# A minibinder against Staphylococcus TRAP

A tyrosine on a strand near the N-terminus of TRAP, a Staphylococcus signal transduction protein, offers this 63-residue minibinder both a backbone to pair with and a ring to lean against. Every structure and binding effect described here is a computational prediction, not a measurement.

Target sequence: MLLSHKDLLYQIEEDGTAVTIYKNNDAKTYTAIEATGELAPHHFCVLNYIKVDMNHSETFEERILSRTAALNDVHGFISLRILRPLDPQNHYVVISLWDDRKSFEVWQDSKQPLNYHNQCHGVMDNDIVNSDLSYNIKFDTK

Starting binder: MSRFERLFKLALNRAIERARERGSDRRVLLLIEDDEEPGRIRAFVLDIRKTPEGLDVDVREGN

Backbone model:
Amino acid sequence: MLLSHKDLLYQIEEDGTAVTIYKNNDAKTYTAIEATGELAPHHFCVLNYIKVDMNHSETFEERILSRTAALNDVHGFISLRILRPLDPQNHYVVISLWDDRKSFEVWQDSKQPLNYHNQCHGVMDNDIVNSDLSYNIKFDTK
Amino acid sequence: MSRFERLFKLALNRAIERARERGSDRRVLLLIEDDEEPGRIRAFVLDIRKTPEGLDVDVREGN
């Protein structure tokens, strides 16, 4: 796996609500529809790429925004960004920062019905989210 | 210059170019694979602020 890692640099730039994510030299642009806390170099970062049917984007946004409000009280949660792609064919991106992997995994495994991570990866209607084209990337930076 | 240093300079230079182009402050999170431990990711935050004397860049690494 070490030699197969194509994207060795992720660069996430914020200018107000305008956000650009570079994967090496590939840039995609977003509007932050939710921002809690500050991006900081914490030990665990999760990028959730969610493929949303562009005809159902308003429903998706309503549901994910209602589900993320509970994060502020979760142990080890630091910050959140929900990013709407400027190109509607691109994925939505949810960035979450955590104190460590364990804090995220405890929350991920929680039975809370508003756990957005589990809701976005195969629990939301197939008409809204294409789970086969959705994925996440986790960075444990110690 | 190492691979890490090249990637860090790439990220820094284009963030600076974007700051000059847009004329606005920006915050940048960088996630870069370490040179010495393949698979290990280092994280940095750059705070770039435009001042009358030029750009001020503050760099923080995790913990």

That tyrosine is Y10. The binder's first strand runs alongside it, with binder E33, L31, L29 and R27 making backbone hydrogen bonds to target L8, Y10, I12 and E14, respectively. The binder's helix covers target L9, Q11 and Y22, and its second strand lies over target A40, P41, F139 and T141.

All changes are in the binder. Each mutant is built on and compared with the baseline, the best design so far.

## R22L and I32D

R22L with I32D gives a poorer predicted binder. Binder R22, in the helix, only grazes target D15, while I32, in the first strand, rests against target L9. The mutant cannot be placed reliably on the target. A carboxylate against leucine is a plausible cause, though the paired change prevents a firm assignment.

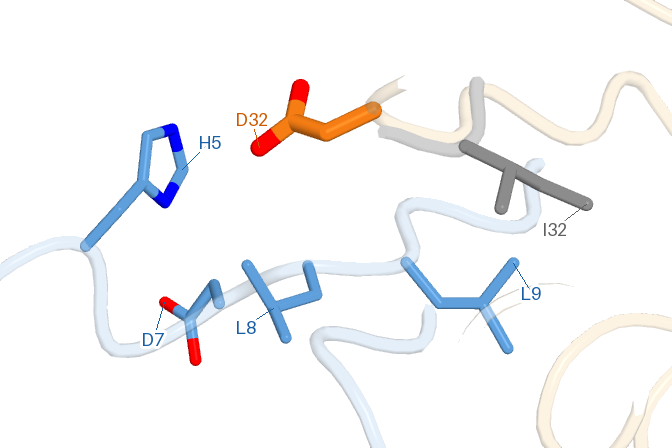
I32D laid onto the earlier pose near target D7, L8 and L9, with the old side chain gray, the new one orange and target residues blue. In every panel, a dashed line is a polar contact in that particular model; the description keeps to bonds found in a majority of the models.

## A11L and V28I

With A11L and V28I, the design is a much poorer predicted binder. Binder A11 sits close to target L9 and Q11, hydrogen bonding to Q11 through its backbone, and V28 touches target Q11 and E13. No dependable pose emerges. Both replacements add bulk around Q11, where there may be little room.

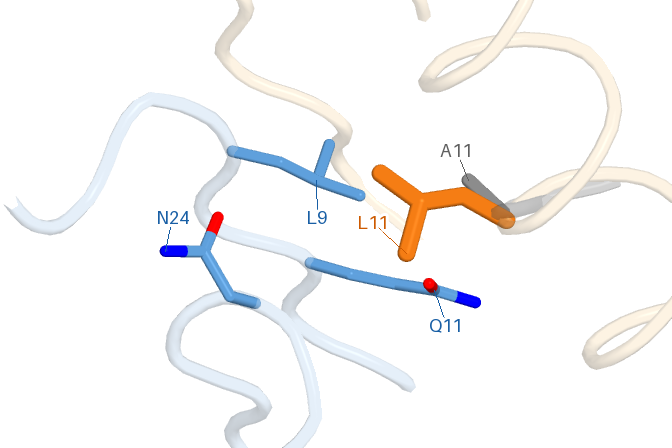
A11L laid onto the earlier pose beside target L9, Q11 and N24.

## F44K

F44K alone makes a poorer predicted binder. Binder F44, in the second strand, only brushes target P41, and lysine finds no lasting partner. Binder R14 also stops resting against target Q11. So little direct contact is lost at position 44 that the ring may matter more to the binder's own fold.

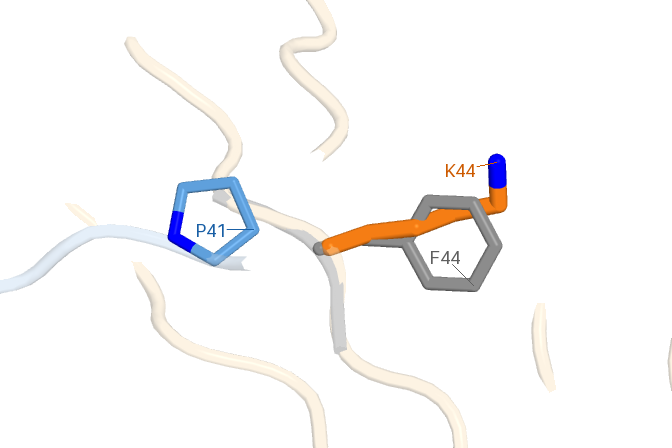
F44K with target P41.

## E33P and A43S

The mutant carrying E33P and A43S is a much better predicted binder and becomes the baseline. Binder E33 pairs with the backbone of target L8. Proline has no amide hydrogen and that bond disappears, but its ring lies against target D7 and L8. It also removes a negative charge near D7.

Binder S43 keeps alanine's contacts with target P41 and T141 and adds hydrogen bonds to T141 and the H42 backbone. Binder I41 now reaches target K6, while A11 and R14 fit less closely against target Q11, as does R27 against target E38. Either change could account for the gain.

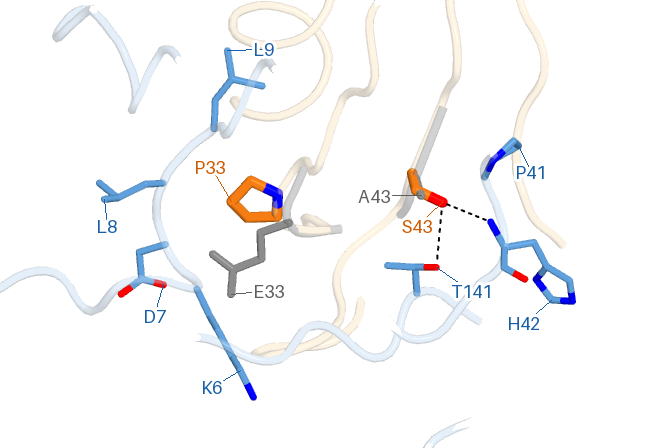
E33P and A43S with target D7, L8, P41, H42 and T141.

## R18A and G62L

Combining R18A and G62L yields a far poorer predicted binder, with no trustworthy pose. Alanine cannot make the hydrogen bond from binder R18 to target T20. Leucine adds bulk and restricts the backbone at G62, a loop position just within reach of target P41 and H42. Either could be costly.

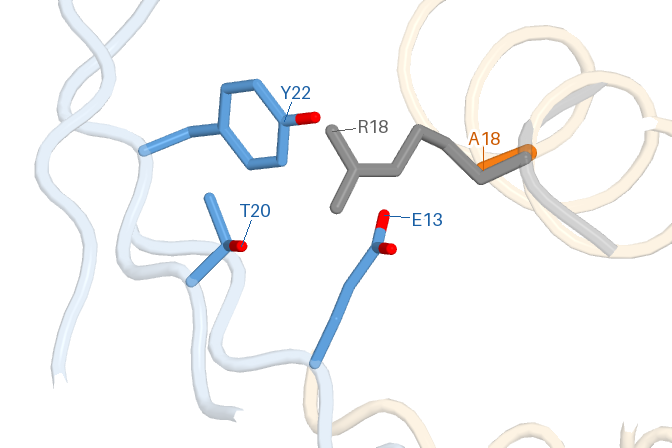
R18A laid onto the earlier pose near target E13, T20 and Y22.

## K9Q, D25S, L30I and S43T

K9Q, D25S, L30I and S43T together make a much poorer predicted binder, whose placement is uncertain. Binder K9 and D25 have little or no target contact, but L30 lies against target Q11 and S43 hydrogen bonds to target H42 and T141. Isoleucine and threonine both branch next to the backbone, which may crowd these sites.

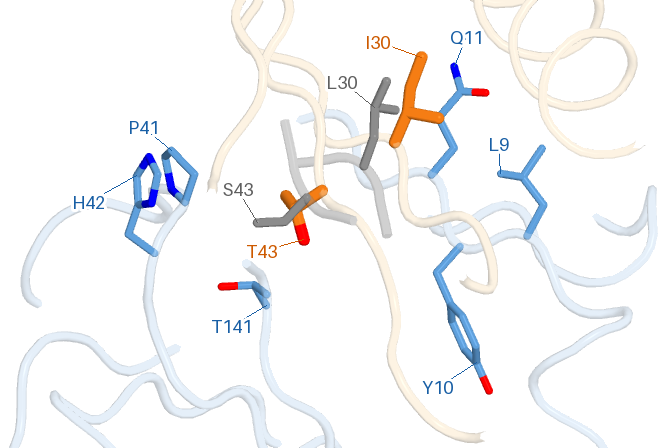
S43T and L30I with target Y10, Q11, P41, H42 and T141.

## R26H and E61D

The R26H and E61D mutant is a poorer predicted binder. Binder R26, at the start of the first strand, forms salt bridges with target E13 and D15. Histidine, shorter and mostly neutral, merely skims target E14. Binder position 61 stays marginal to target P41. The lost salt bridges are the likelier cause, and new helix contacts with target D15, Y22 and N25 do not compensate.

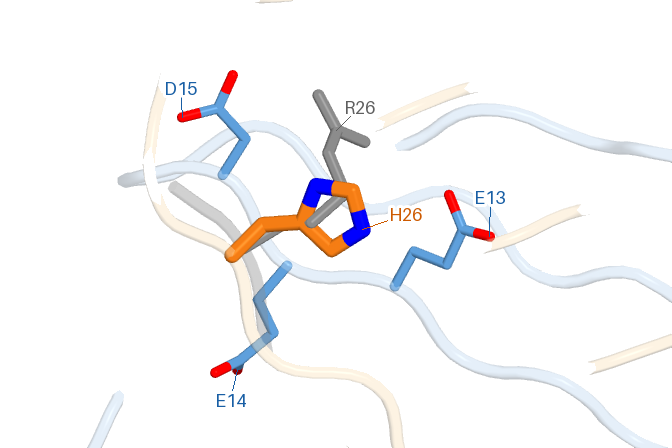
R26H with target E13, E14 and D15.

## V28A and G62M

A far poorer predicted binder results from V28A with G62M, and the pose is unresolved. Alanine removes much of the side chain that binder V28 sets against target Q11 and E13, while methionine enlarges the loop glycine near target P41 and H42. Valine may be the size that fits, since isoleucine also appears in a poorer mutant, but neither is tested alone.

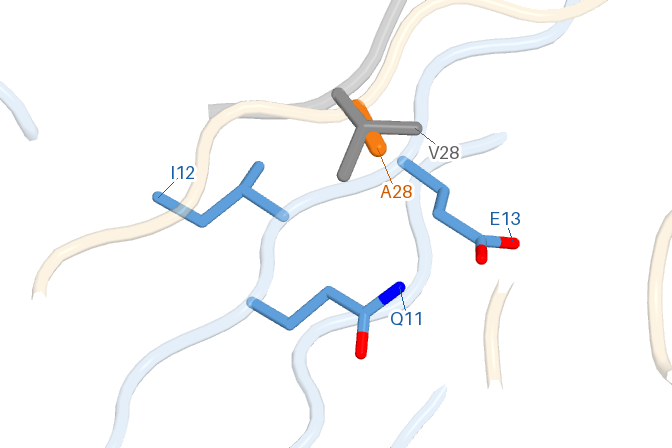
V28A with target Q11, I12 and E13.

## L10H, D25Y, L29E and V45T

With L10H, D25Y, L29E and V45T, the design is about as good a predicted binder as the baseline, which stays. In the baseline, binder L29 touches target I12 and L39, V45 touches target A40 and P41, and L10 and D25 are peripheral. The mutant binds in a different modelled pose, where none of the new residues holds a contact. The tie therefore does not show that the original site accepts polar replacements.

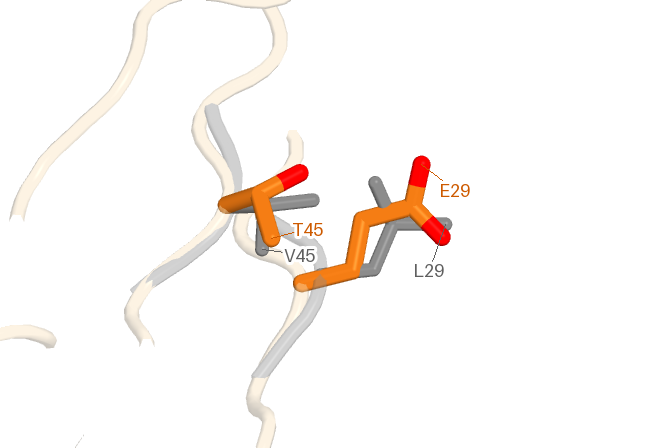
L29E and V45T, with the old binder laid onto the new pose and no target residue close enough to draw.

## R60K

R60K leaves the design neither a better nor a poorer predicted binder, and is not kept. Arginine and lysine at this position in the binder's third strand both just reach target P41, and binder L29 picks up a contact with target H42. A charge-preserving swap at the rim appears to matter little.

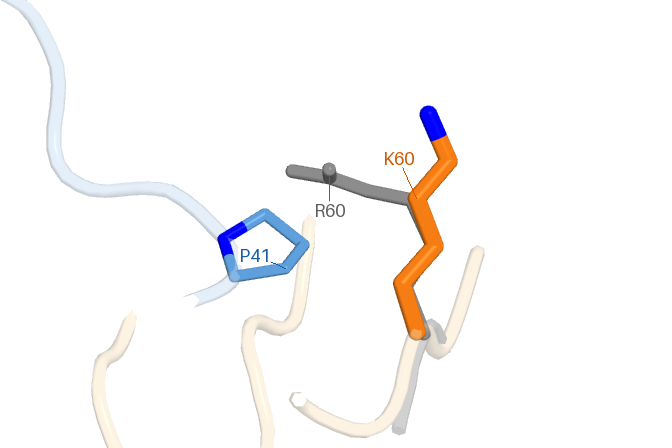
R60K with target P41.

## A15F, L29F, R40M and I41L

The combination of A15F, L29F, R40M and I41L is a much poorer predicted binder. Binder F29 retains leucine's contacts and extends to target L97. Binder M40 settles against target D140, T141 and K142, and L41 gives up T141 but pairs with the backbone of D140 and K142. Binder F15, like alanine, hardly engages the target.

Elsewhere the helix gains contacts, but hydrogen bonds from binder R18, S24 and R27 to target T20, D15 and L39 are lost. The larger rings may strain the fit, though the contacts do not clearly explain so large a drop.

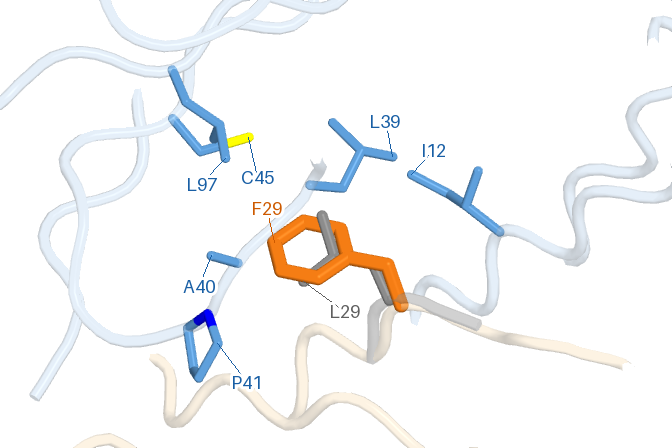
L29F with target I12, L39, C45 and L97.

## L29T, L30I, L31F and S43T

Making L29T, L30I, L31F and S43T produces a far poorer predicted binder with no settled pose. Binder L29, L30 and L31 form the middle of the paired strand, against target I12, Q11 and Y10. Threonine offers less nonpolar surface, and phenylalanine may crowd target Y10 and F139. L30I and S43T again appear together, so their effects remain inseparable.

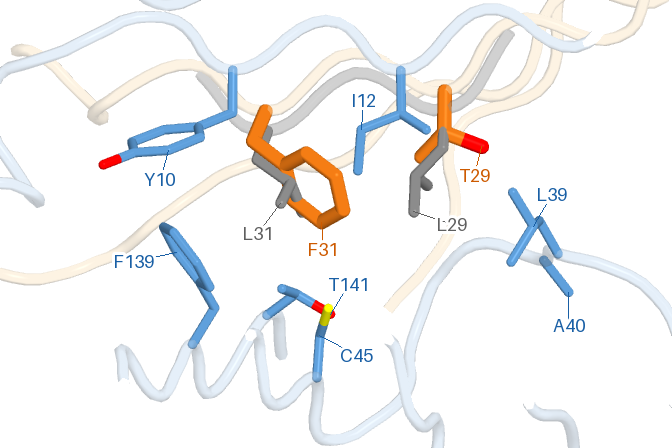
L31F and L29T laid onto the earlier pose near target Y10, I12, L39 and F139.

## L7G and R22K

L7G with R22K is a much poorer predicted binder. Binder L7 rests on target L9, which glycine scarcely reaches, while K22 stays as marginal to target D15 as arginine. Binder R14 regains its fit against target Q11. L7G is the more likely cause, since glycine both removes nonpolar contact and tends to destabilize helices.

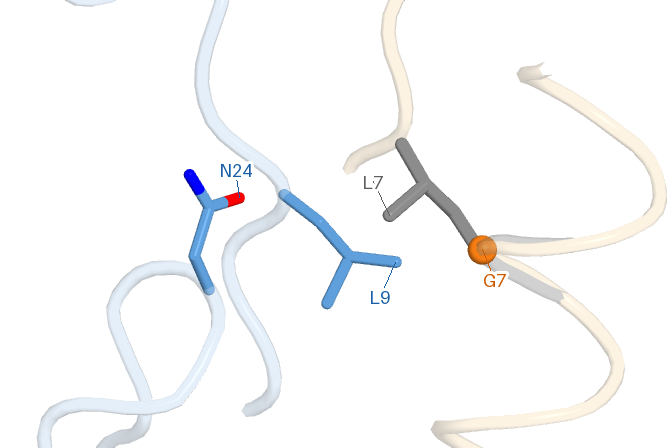
L7G with target L9 and N24.

## V28I, L29T, I32V and P33F

Together, V28I, L29T, I32V and P33F give a far poorer predicted binder that cannot be positioned with confidence. All lie in the binder's first strand, where the baseline residues touch the target from D7 to E13. Even valine and isoleucine swaps alter the shape of such a surface, but no single change can be blamed.

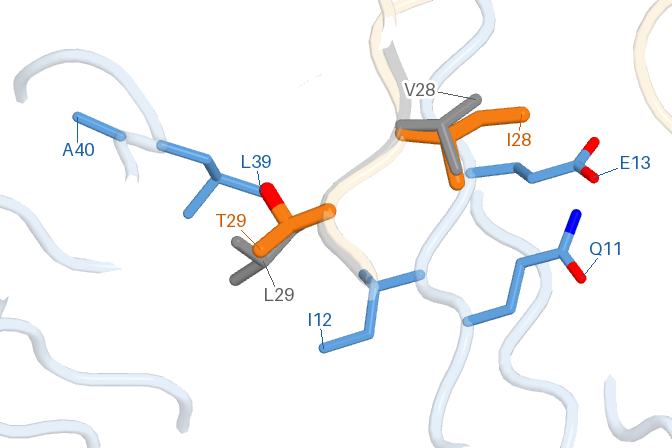
L29T and V28I laid onto the earlier pose near target Q11, I12, E13 and L39.

## R18H, D25P, P38E and K50P

R18H, D25P, P38E and K50P make a better predicted binder, and all carry into the new baseline. Binder R18 hydrogen bonds to target T20, whereas H18 lies against target E13 and Y22 and hydrogen bonds to both. A compact ring that can donate and accept hydrogen bonds suits that pair.

Binder P25 remains peripheral, and binder positions 38 and 50 stay off the target. Binder A11, R14 and R26 gain contacts with target Q11, N25 and E13, respectively. Histidine offers the most visible explanation, although the other changes could help through the fold.

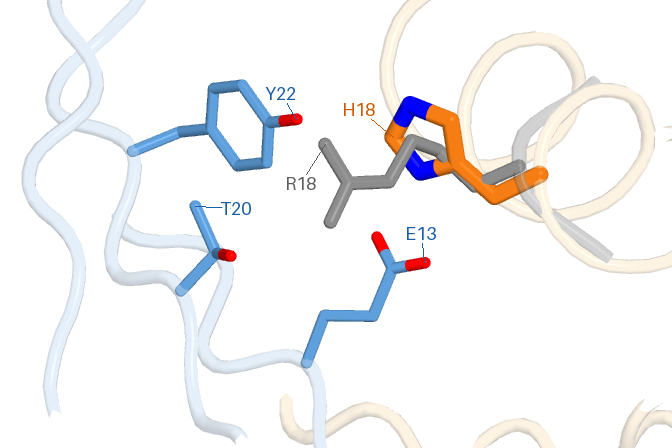
R18H with target E13, T20 and Y22.

## R27V, I41N, S43L and V45Y

The mutant with R27V, I41N, S43L and V45Y is a much poorer predicted binder. Binder R27 pairs with the backbone of target E14 and forms a salt bridge with target E38, while I41, S43 and V45 cover the patch around target P41 and T141. The pose shifts, no replacement keeps a contact, and the helix loses contacts with target L9, Q11 and N24. Altering charge, polarity and size together probably unseats the sheet.

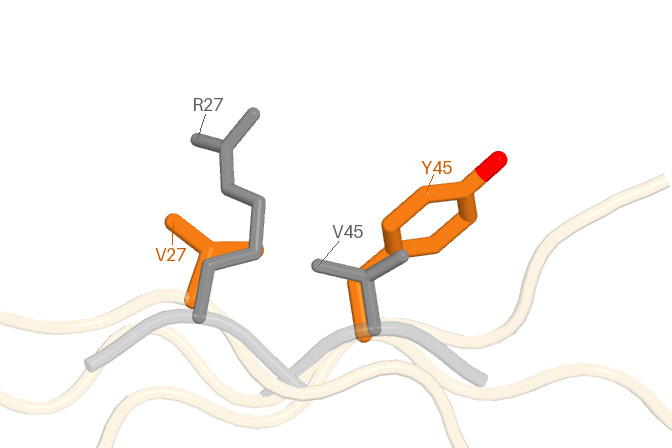
R27V and V45Y, with the old binder laid onto the new pose and no target residue in drawing range.

## R3E, L29G, F44N and R60K

A far poorer predicted binder, lacking a reliable pose, comes from R3E, L29G, F44N and R60K. Binder R3 lies near target D7, which could repel glutamate. Glycine strips away the side chain facing target I12 and favors strands poorly, and asparagine removes the binder's F44 ring. R60K makes little difference alone, so the others are likelier causes.

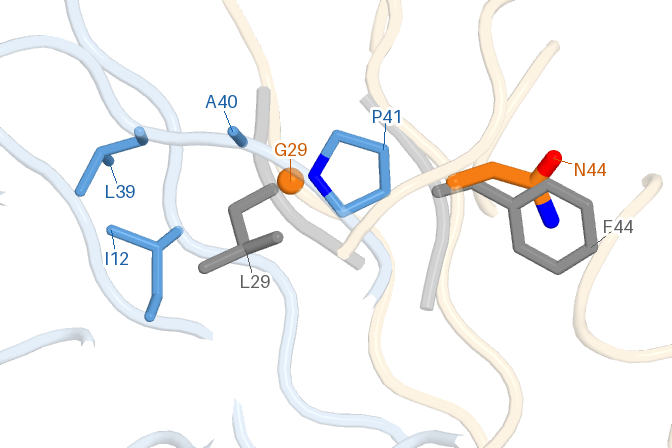
L29G and F44N laid onto the earlier pose near target I12, L39, A40 and P41.

## L12Y

On its own, L12Y gives a better predicted binder and becomes the baseline. Neither leucine nor tyrosine at this helix position has a persistent target contact, and the only addition is binder R27 resting against target L39. The contacts do not explain the gain well. Tyrosine may help seat the helix against the binder's own sheet.

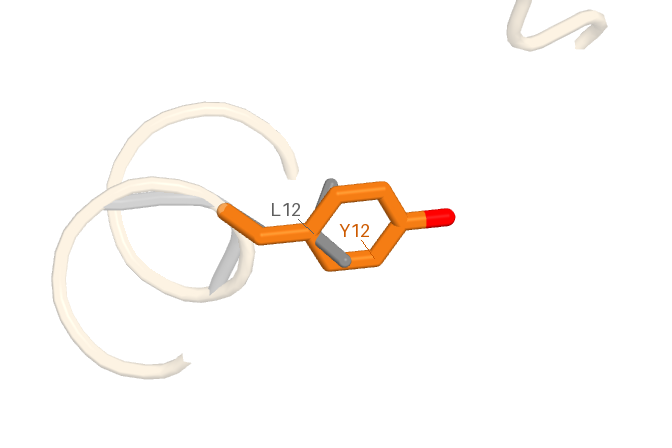
L12Y, with no target residue close enough to draw.

## L10F, A11E, L29T and E61R

With L10F, A11E, L29T and E61R, the design is a much poorer predicted binder. The pose changes, and binder positions 10, 11 and 29 lose their hold on target L9, Q11 and I12. Binder R61 ends up against target K142, a like charge, whereas E61 only grazes target P41. Glutamate in alanine's close-fitting position is one plausible trigger.

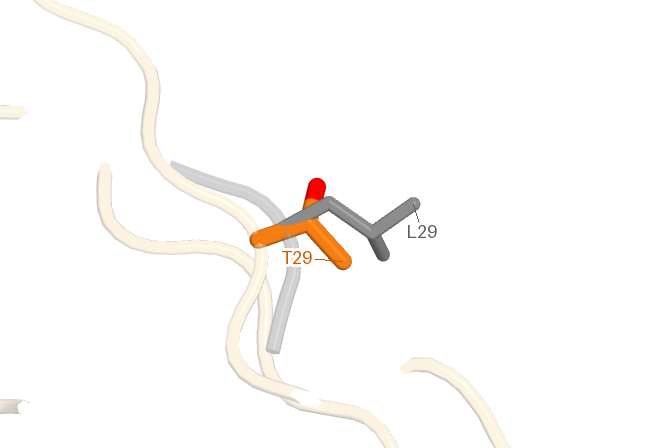
L29T, with the old binder laid onto the new pose and no target residue near enough to draw.

## The resulting design

The best design carries L12Y, R18H, D25P, E33P, P38E, A43S and K50P. It is a much better predicted binder than the start, with a confidently modelled interface.

Final binder: MSRFERLFKLAYNRAIEHARERGSPRRVLLLIPDDEEEGRIRSFVLDIRPTPEGLDVDVREGN

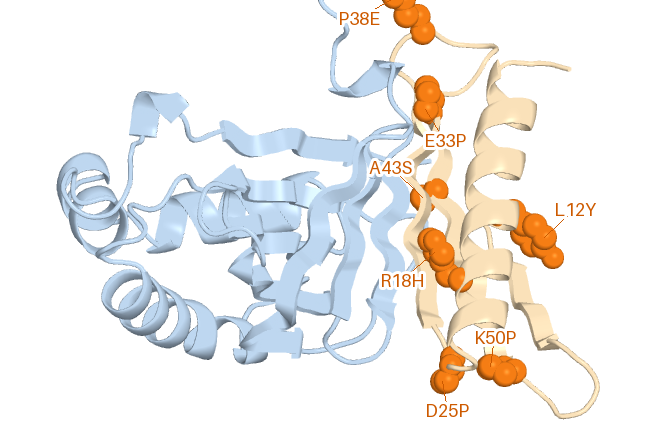
The final complex, with the target pale blue, the binder pale orange and side chains that differ from the start as orange spheres.

## What the target wants

The predictions favor a binder strand paired with target Y10, I12 and E14, carrying V28, L29, L30, L31 and I32 as aliphatic side chains. Arginines at binder positions 26 and 27 meet the acidic target E13, D15 and E38. At the other end, P33 fits against target D7 and L8.

On the binder's helix, they favor leucines at 7 and 10 over target L9, a small A11 beside target Q11, R14 hydrogen bonding to target Q11, N24 and N25, and H18 against target E13 and Y22. On the second strand, nonpolar I41 and V45 cover target F139, T141 and A40. A small serine at binder position 43 accompanies the largest gain, though its hydrogen bonds are not among the final model's firm contacts. Binder Y12 and F44 are each favored in single-change comparisons despite little or no target contact.

The predictions disfavor added bulk around target Q11, acidic or glycine replacements facing target L9, loss of the salt-bridging arginines, and large residues at binder position 62. Most of these lessons come from combined changes, so they are firmer for regions than for individual residues.